# Side-chain swaps in a nanobody against a plasmid maintenance system killer protein

The target is a plasmid maintenance system killer protein from Actinomycetes.

Target sequence: MRVLFENEELQRAAEDPSYKPKRWSSDILKAYRRKIQFLRSAADERDLRALRSLNLEQLKGDRFGTSSIRLNKQYRLILKFLTEEDGRVVVVIELVDYH

Starting nanobody, numbered sequentially along the chain: QVQLVESGGGSVQAGGSLRLSCAASGSTSGIRTMAWFRQAPGKGREGVAVIGDGSTYNDAVKGRFTISQDNAKNTLYLQMNSLKPEDTAMYYCAAEALIEARRGSGILTFKIYWGQGTQVTVSS

All structures and outcomes described here were predicted by computation, not measured in experiments.

## CDR3 and the target's N-terminal region

The first candidate put arginine in place of the nanobody's Ser105, whose backbone hydrogen-bonded to the target's Gln11. It was a better predicted binder. Arg105 exchanged that bond for a salt bridge with Glu8 on the same target helix, probably benefiting from its long reach and positive charge. This candidate became the parent sequence, the best design so far and the basis for further swaps.

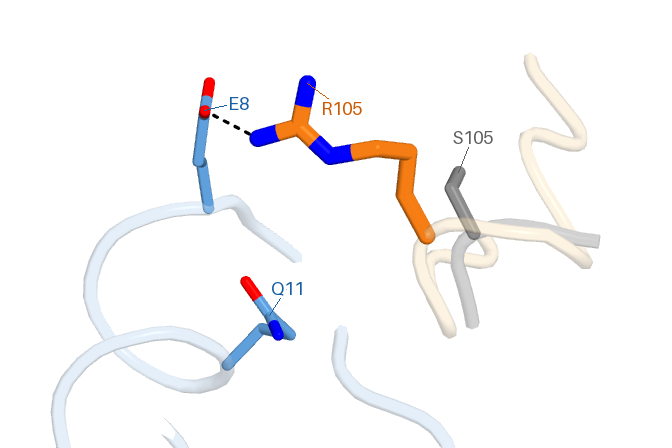
Arginine (orange) in place of Ser105 (gray), with the target's Glu8 and Gln11 in blue. In every panel, a dashed line is a polar contact in that particular model; a bond that most other predictions lack is treated as absent in the text.

Lysine was then tried in place of Gly106, which shared a backbone hydrogen bond with the target's Phe5. Predicted affinity was lower. Lys106 kept the bond and formed a salt bridge with target Glu15, but the binder's Arg103 shifted from Glu84 to Glu8 and Gln11, and Arg105 lost its salt bridge. The rearrangement may have cost more than the new pair gained.

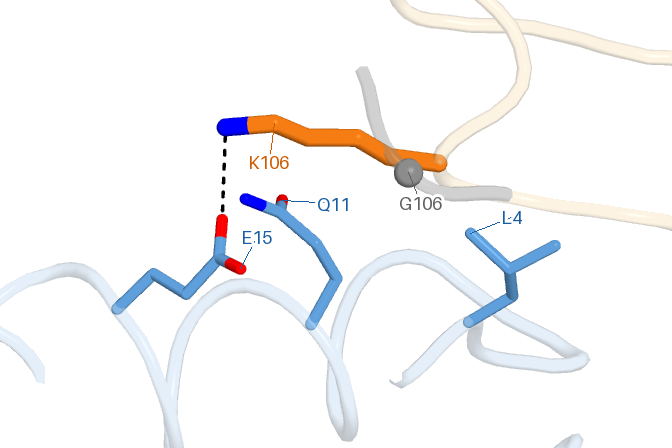
Lysine in place of Gly106, with target Leu4, Gln11 and Glu15.

The binder's Leu108 packed against target Leu4 and also joined backbones with Phe5. With glutamine in its place, the modelled interface deteriorated sharply. No reliable binding pose emerged, perhaps because a polar amide is a poor substitute for leucine's fit against a nonpolar strand.

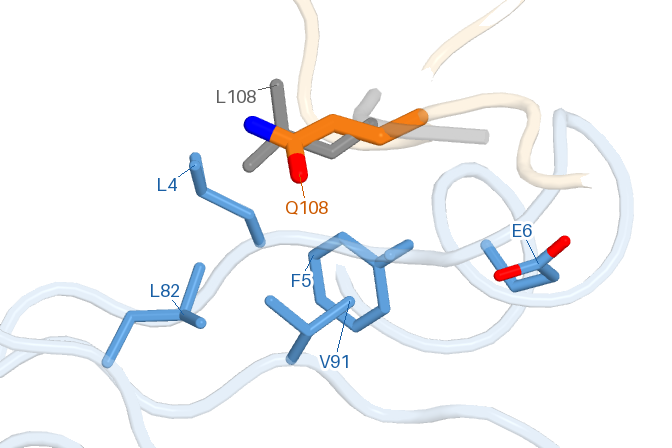
Glutamine in place of Leu108, overlaid on the parent's pose, with target Leu4, Phe5, Glu6, Leu82 and Val91.

Phenylalanine in place of Leu108 offered the target's Leu4 an aromatic neighbor. This was a far poorer predicted binder, and its position on the target was uncertain. Hydrophobicity alone apparently could not replace leucine's shape.

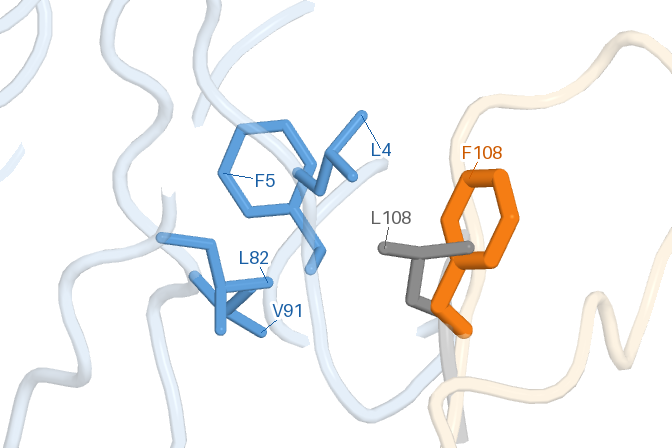
Phenylalanine in place of Leu108, with target Leu4, Phe5, Leu82 and Val91.

Another candidate had serine in place of Gly106, the backbone partner of target Phe5. The swap was predicted to diminish binding greatly and left no dependable pose. Since small serine fared worse than long lysine, bulk is an unlikely explanation. The loop may need a backbone conformation that glycine adopts most easily.

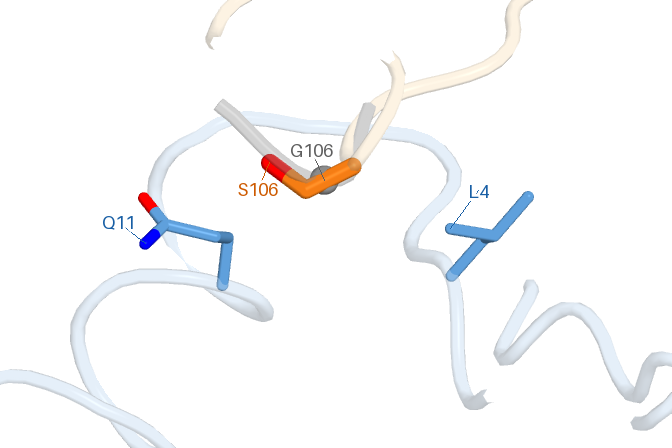
Serine in place of Gly106, with target Leu4 and Gln11.

Leucine went in place of Ile107, which rested against the target's Asn7 and Glu8. The modelled interface deteriorated. Leu107 kept those neighbors and also reached Phe5 and Gln11, so the contacts do not explain the decline.

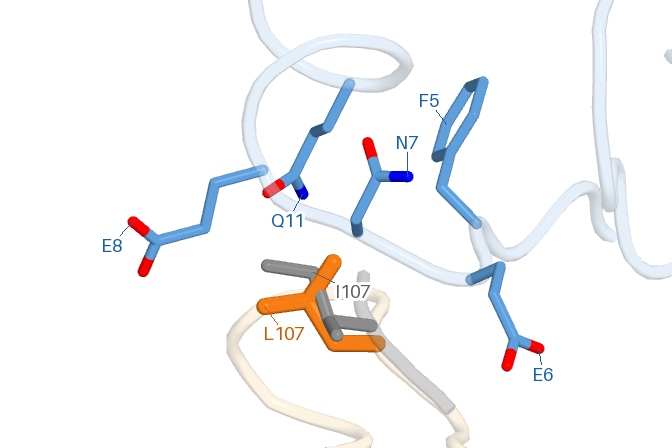
Leucine in place of Ile107, with target Phe5, Glu6, Asn7, Glu8 and Gln11.

## CDR3 and the target's strands

The binder's Phe110 packed against target Lys80 and Val91, while its backbone hydrogen-bonded to Glu6. Leucine in its place gave a poorer predicted binder. Of these partners only Lys80 remained, and the binder's Arg103 also lost its salt bridge with Glu84. Leucine probably could not cover the surface that the flat ring had spanned.

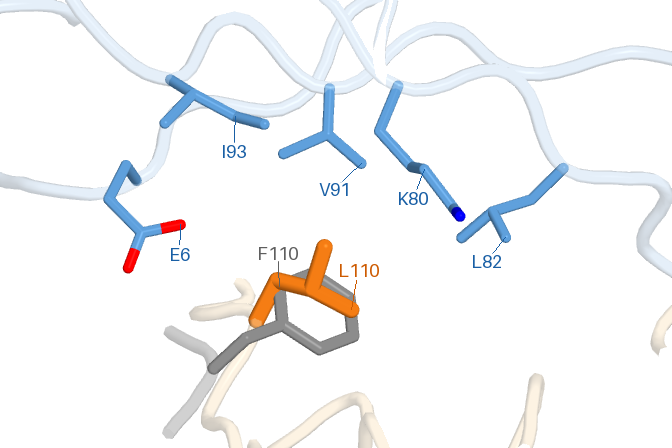
Leucine in place of Phe110, with target Glu6, Lys80, Leu82, Val91 and Ile93.

Tyrosine in place of Phe110 added a hydroxyl to the ring lying on target Lys80 and Val91. Predicted affinity was much lower, and the complex could not be modelled with confidence. The site may lack either room or a hydrogen-bond partner for that hydroxyl.

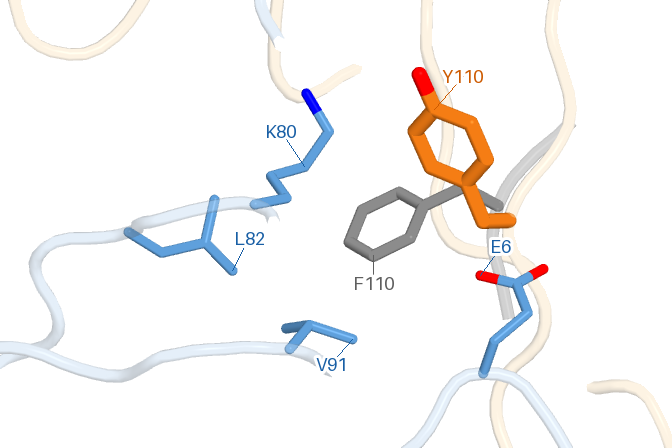
Tyrosine in place of Phe110, overlaid on the parent's pose, with target Glu6, Lys80, Leu82 and Val91.

Next came tryptophan in place of Leu108, the residue against target Leu4 and Phe5. The modelled interface deteriorated severely, with no convincing pose. Together with glutamine and phenylalanine, this suggested a site closely matched to leucine.

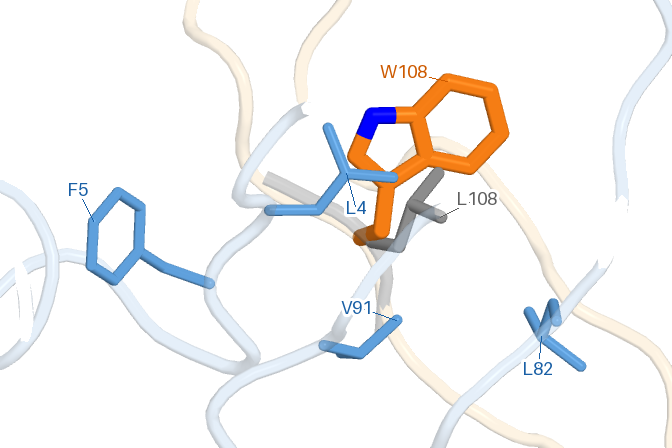
Tryptophan in place of Leu108, with target Leu4, Phe5, Leu82 and Val91.

## The target loop around Asp62 and Phe64

In CDR2, leucine was put in place of Tyr57, which only grazed the target's Phe64. Predicted affinity was essentially unchanged. Leu57 made equally little contact, suggesting a peripheral position, and the parent sequence kept its tyrosine.

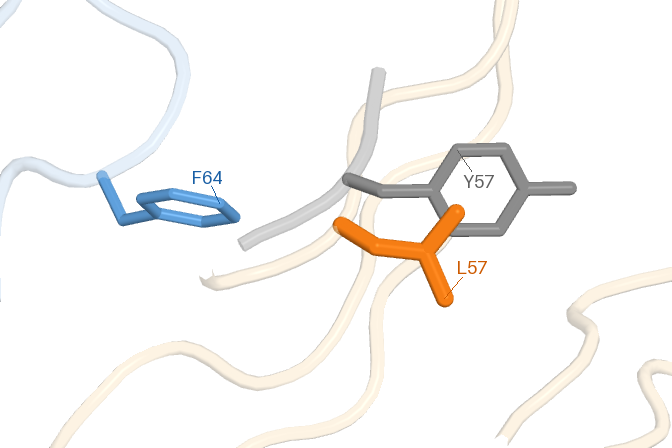
Leucine in place of Tyr57, with target Phe64.

Arginine was introduced in place of Ile112, a CDR3 residue with no consistent target contact. The modelled interface improved greatly. Arg112 hydrogen-bonded to the backbone of target Asp62, and the binder's framework Arg45 gained a salt bridge with the same residue, although Glu96 stopped packing against target Lys80. A long, positive hydrogen-bond donor probably suited this acidic spot. Arg112 joined Arg105 in the parent sequence.

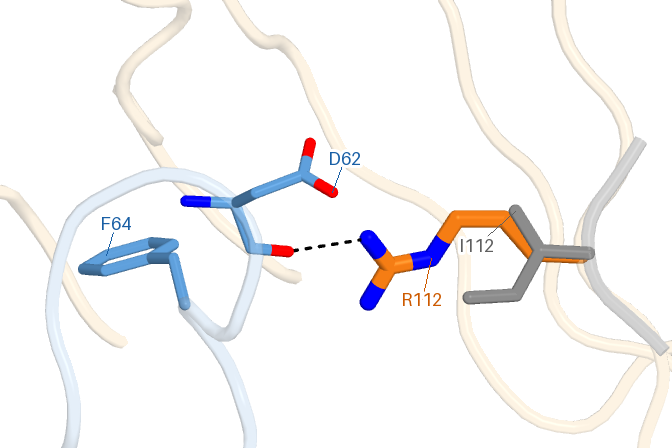
Arginine in place of Ile112, with target Asp62 and Phe64.

## Around the target's Glu6, Leu82 and Arg88

In this new background, leucine was again tested in place of Phe110, which still touched target Glu6, Lys80 and Val91. The candidate was a much poorer predicted binder. Leu110 held on to Lys80 alone, the binder's Gly106 lost its bond with Phe5, and Arg103 parted from Glu84. New packing by the binder's Arg32 and Leu98 did not compensate, suggesting that the ring helps seat the whole loop.

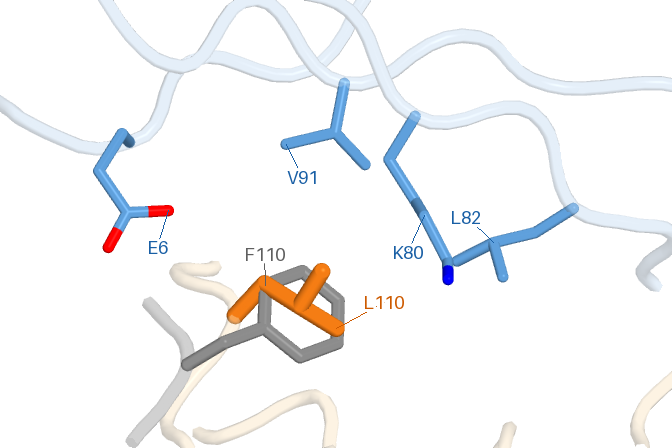
Leucine in place of Phe110, with target Glu6, Lys80, Leu82 and Val91.

Thr109 of the binder hydrogen-bonded to the backbone of target Glu6. Arginine in its place left the modelled interface about as good as before. Arg109 preserved the bond and packed against Glu6, and its neighbors added some packing, but Phe110 lost its own bond to Glu6. Gains and losses may have cancelled, and the swap was not kept.

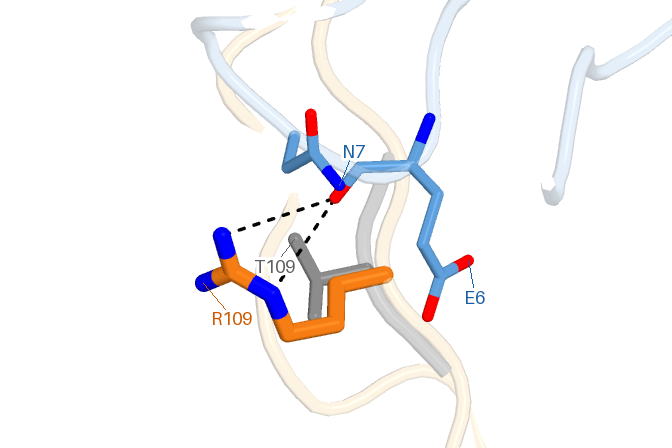
Arginine in place of Thr109, with target Glu6 and Asn7.

Glutamate went in place of Gly52, a CDR2 residue without a lasting hold on the target. This swap was predicted to boost binding. Glu52 packed against target Leu82, formed a salt bridge with Arg88 and took over from the binder's Asp53 in bonding to the backbone of Thr83. The binder's Thr33 also gained a hydrogen bond to Lys80. Glutamate probably filled unused space while bringing negative charge to a basic partner, and it was carried into the parent sequence.

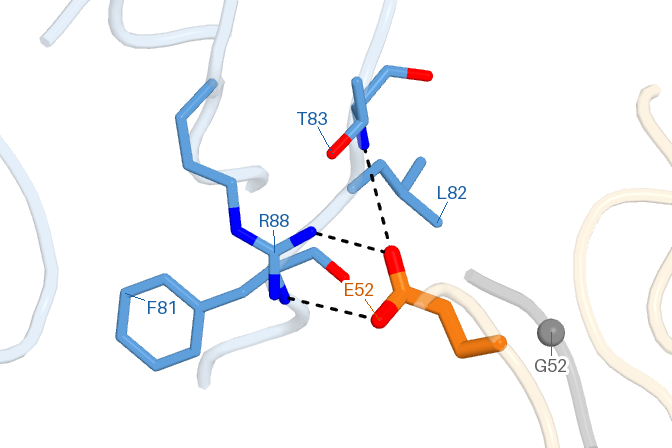
Glutamate in place of Gly52, with target Phe81, Leu82, Thr83 and Arg88.

Methionine in place of Leu108 brought an unbranched, nonpolar side chain to the contact with target Leu4 and Phe5. Predicted affinity was far lower. Met108 retained both contacts and added Val91, while the binder's Phe110 lost its bond to Glu6. These modest changes hardly explain so large a drop, though all the swaps here were consistent with a need for leucine's branched shape.

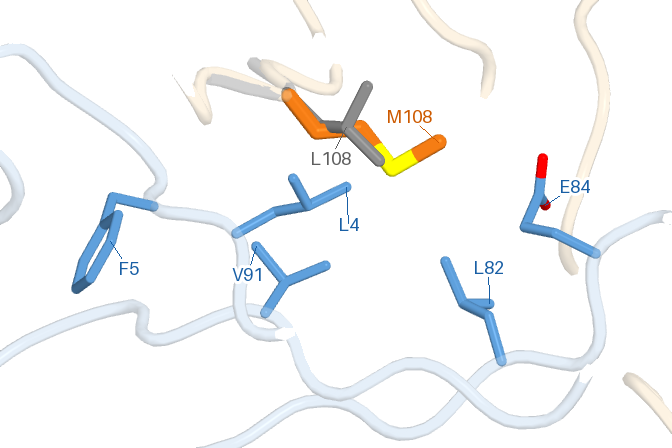
Methionine in place of Leu108, with target Leu4, Phe5, Leu82, Glu84 and Val91.

## Other CDR3 and CDR2 positions

Tyrosine was tried in place of Ala101, which had no regular target partner. The result was a poorer predicted binder. Tyr101 hydrogen-bonded to target Arg2 and packed against Leu4, but the binder's Phe110 lost Glu6 and Val91, and Arg103 switched from Glu84 to Asp86. The large ring may have nudged CDR3 out of a better position.

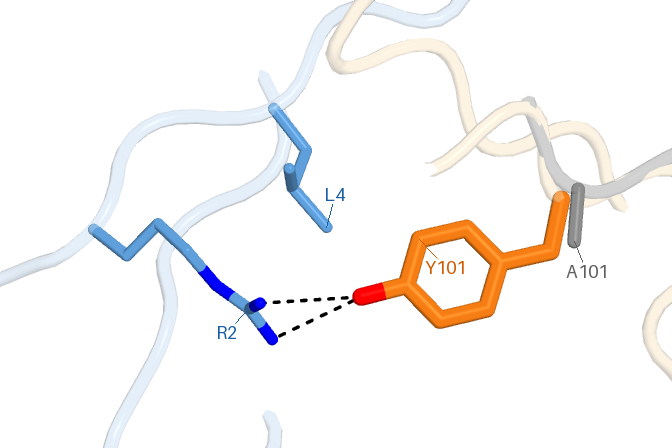
Tyrosine in place of Ala101, with target Arg2 and Leu4.

Aspartate in place of Asn58 added a charge where CDR2 only brushed target Phe64. Predicted binding stayed about level. Asp58 remained marginal to the interface, and the loss of the salt bridge between binder Arg45 and target Asp62 carried no clear penalty. The parent sequence was retained.

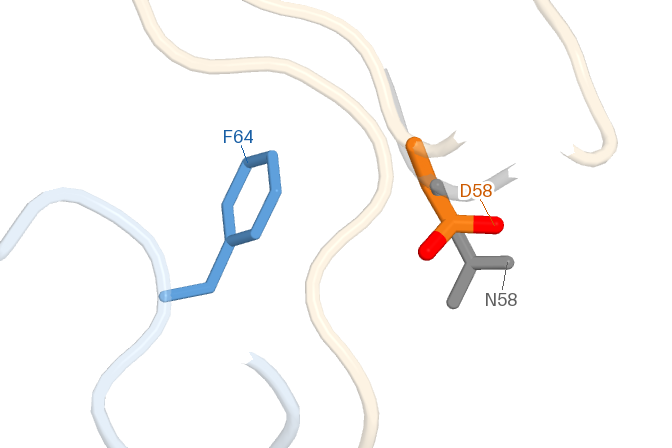
Aspartate in place of Asn58, with target Phe64.

With Glu52 present, Phe110 touched target Leu82 as well as Glu6, Lys80 and Val91, and leucine was tested in its place once more. The modelled interface deteriorated. Leu110 only skimmed Glu6 and Leu82, and the binder's Thr33 lost its bond to Lys80. As in the earlier backgrounds, leucine seemed unable to fill the ring's space.

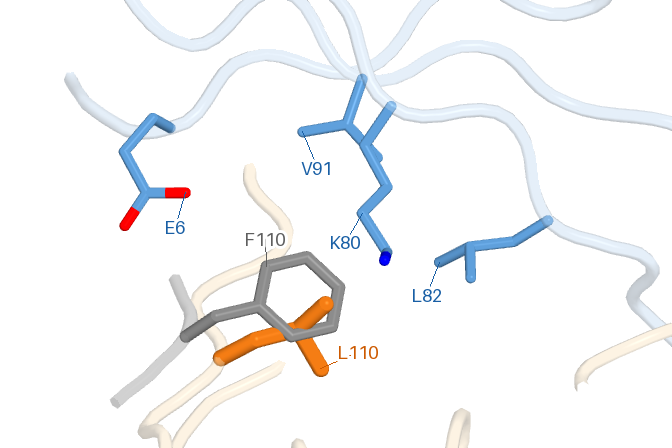
Leucine in place of Phe110, with target Glu6, Lys80, Leu82 and Val91.

Threonine was put in place of Arg102, which formed a salt bridge with the target's Glu8. The swap was predicted to diminish binding. Thr102 found no stable partner, and the binder's Phe110 lost its bond to Glu6. A short, neutral side chain presumably could not replace arginine's reach and charge, even with Arg105 still present.

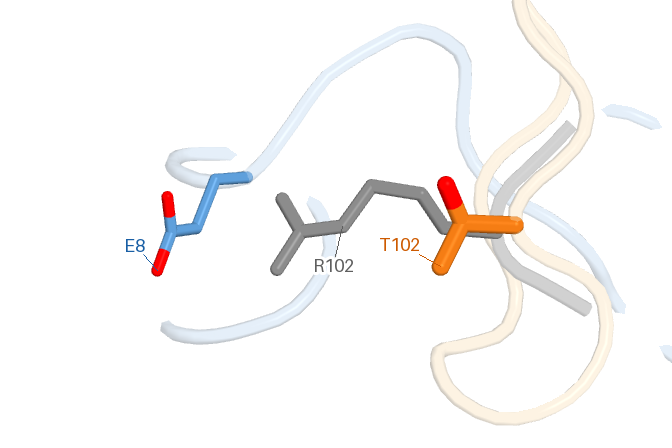
Threonine in place of Arg102, with target Glu8.

## The complete interface

The best design carried glutamate in place of Gly52, arginine in place of Ser105 and arginine in place of Ile112. It was a far better predicted binder than the starting nanobody, with a confidently modelled interface.

Final sequence: QVQLVESGGGSVQAGGSLRLSCAASGSTSGIRTMAWFRQAPGKGREGVAVIEDGSTYNDAVKGRFTISQDNAKNTLYLQMNSLKPEDTAMYYCAAEALIEARRGRGILTFKRYWGQGTQVTVSS

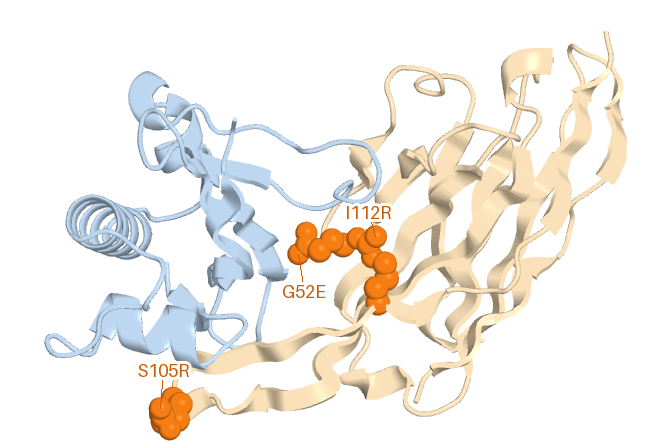
The whole final complex, with the target in pale blue, the binder in pale orange and the side chains that differ from the start as orange spheres.

Against this target, the predictions favor a precisely fitting CDR3 core. The binder's Gly106 and Leu108 bond to the backbone of target Phe5, Ile107 lies against Asn7, Glu8 and Gln11, and Phe110 covers Lys80, Leu82 and Val91. Glycine at 106, isoleucine at 107, leucine at 108 and phenylalanine at 110 outperformed every alternative tried, including close chemical relatives.

Around that core, the predictions favor long, charged side chains: arginine at 102 and 105 for the target's Glu8, arginine at 112 for the backbone of Asp62, and glutamate at 52 for Arg88 and Thr83. The largest gain came at a position that previously had no steady contact, whereas the swaps at 57, 58 and 109 made little difference.

The predictions argue against reshaping the core, removing the charge at 102 or placing a bulky ring at 101. New contacts alone were no guarantee of higher predicted affinity, especially when existing CDR3 interactions were lost along the way.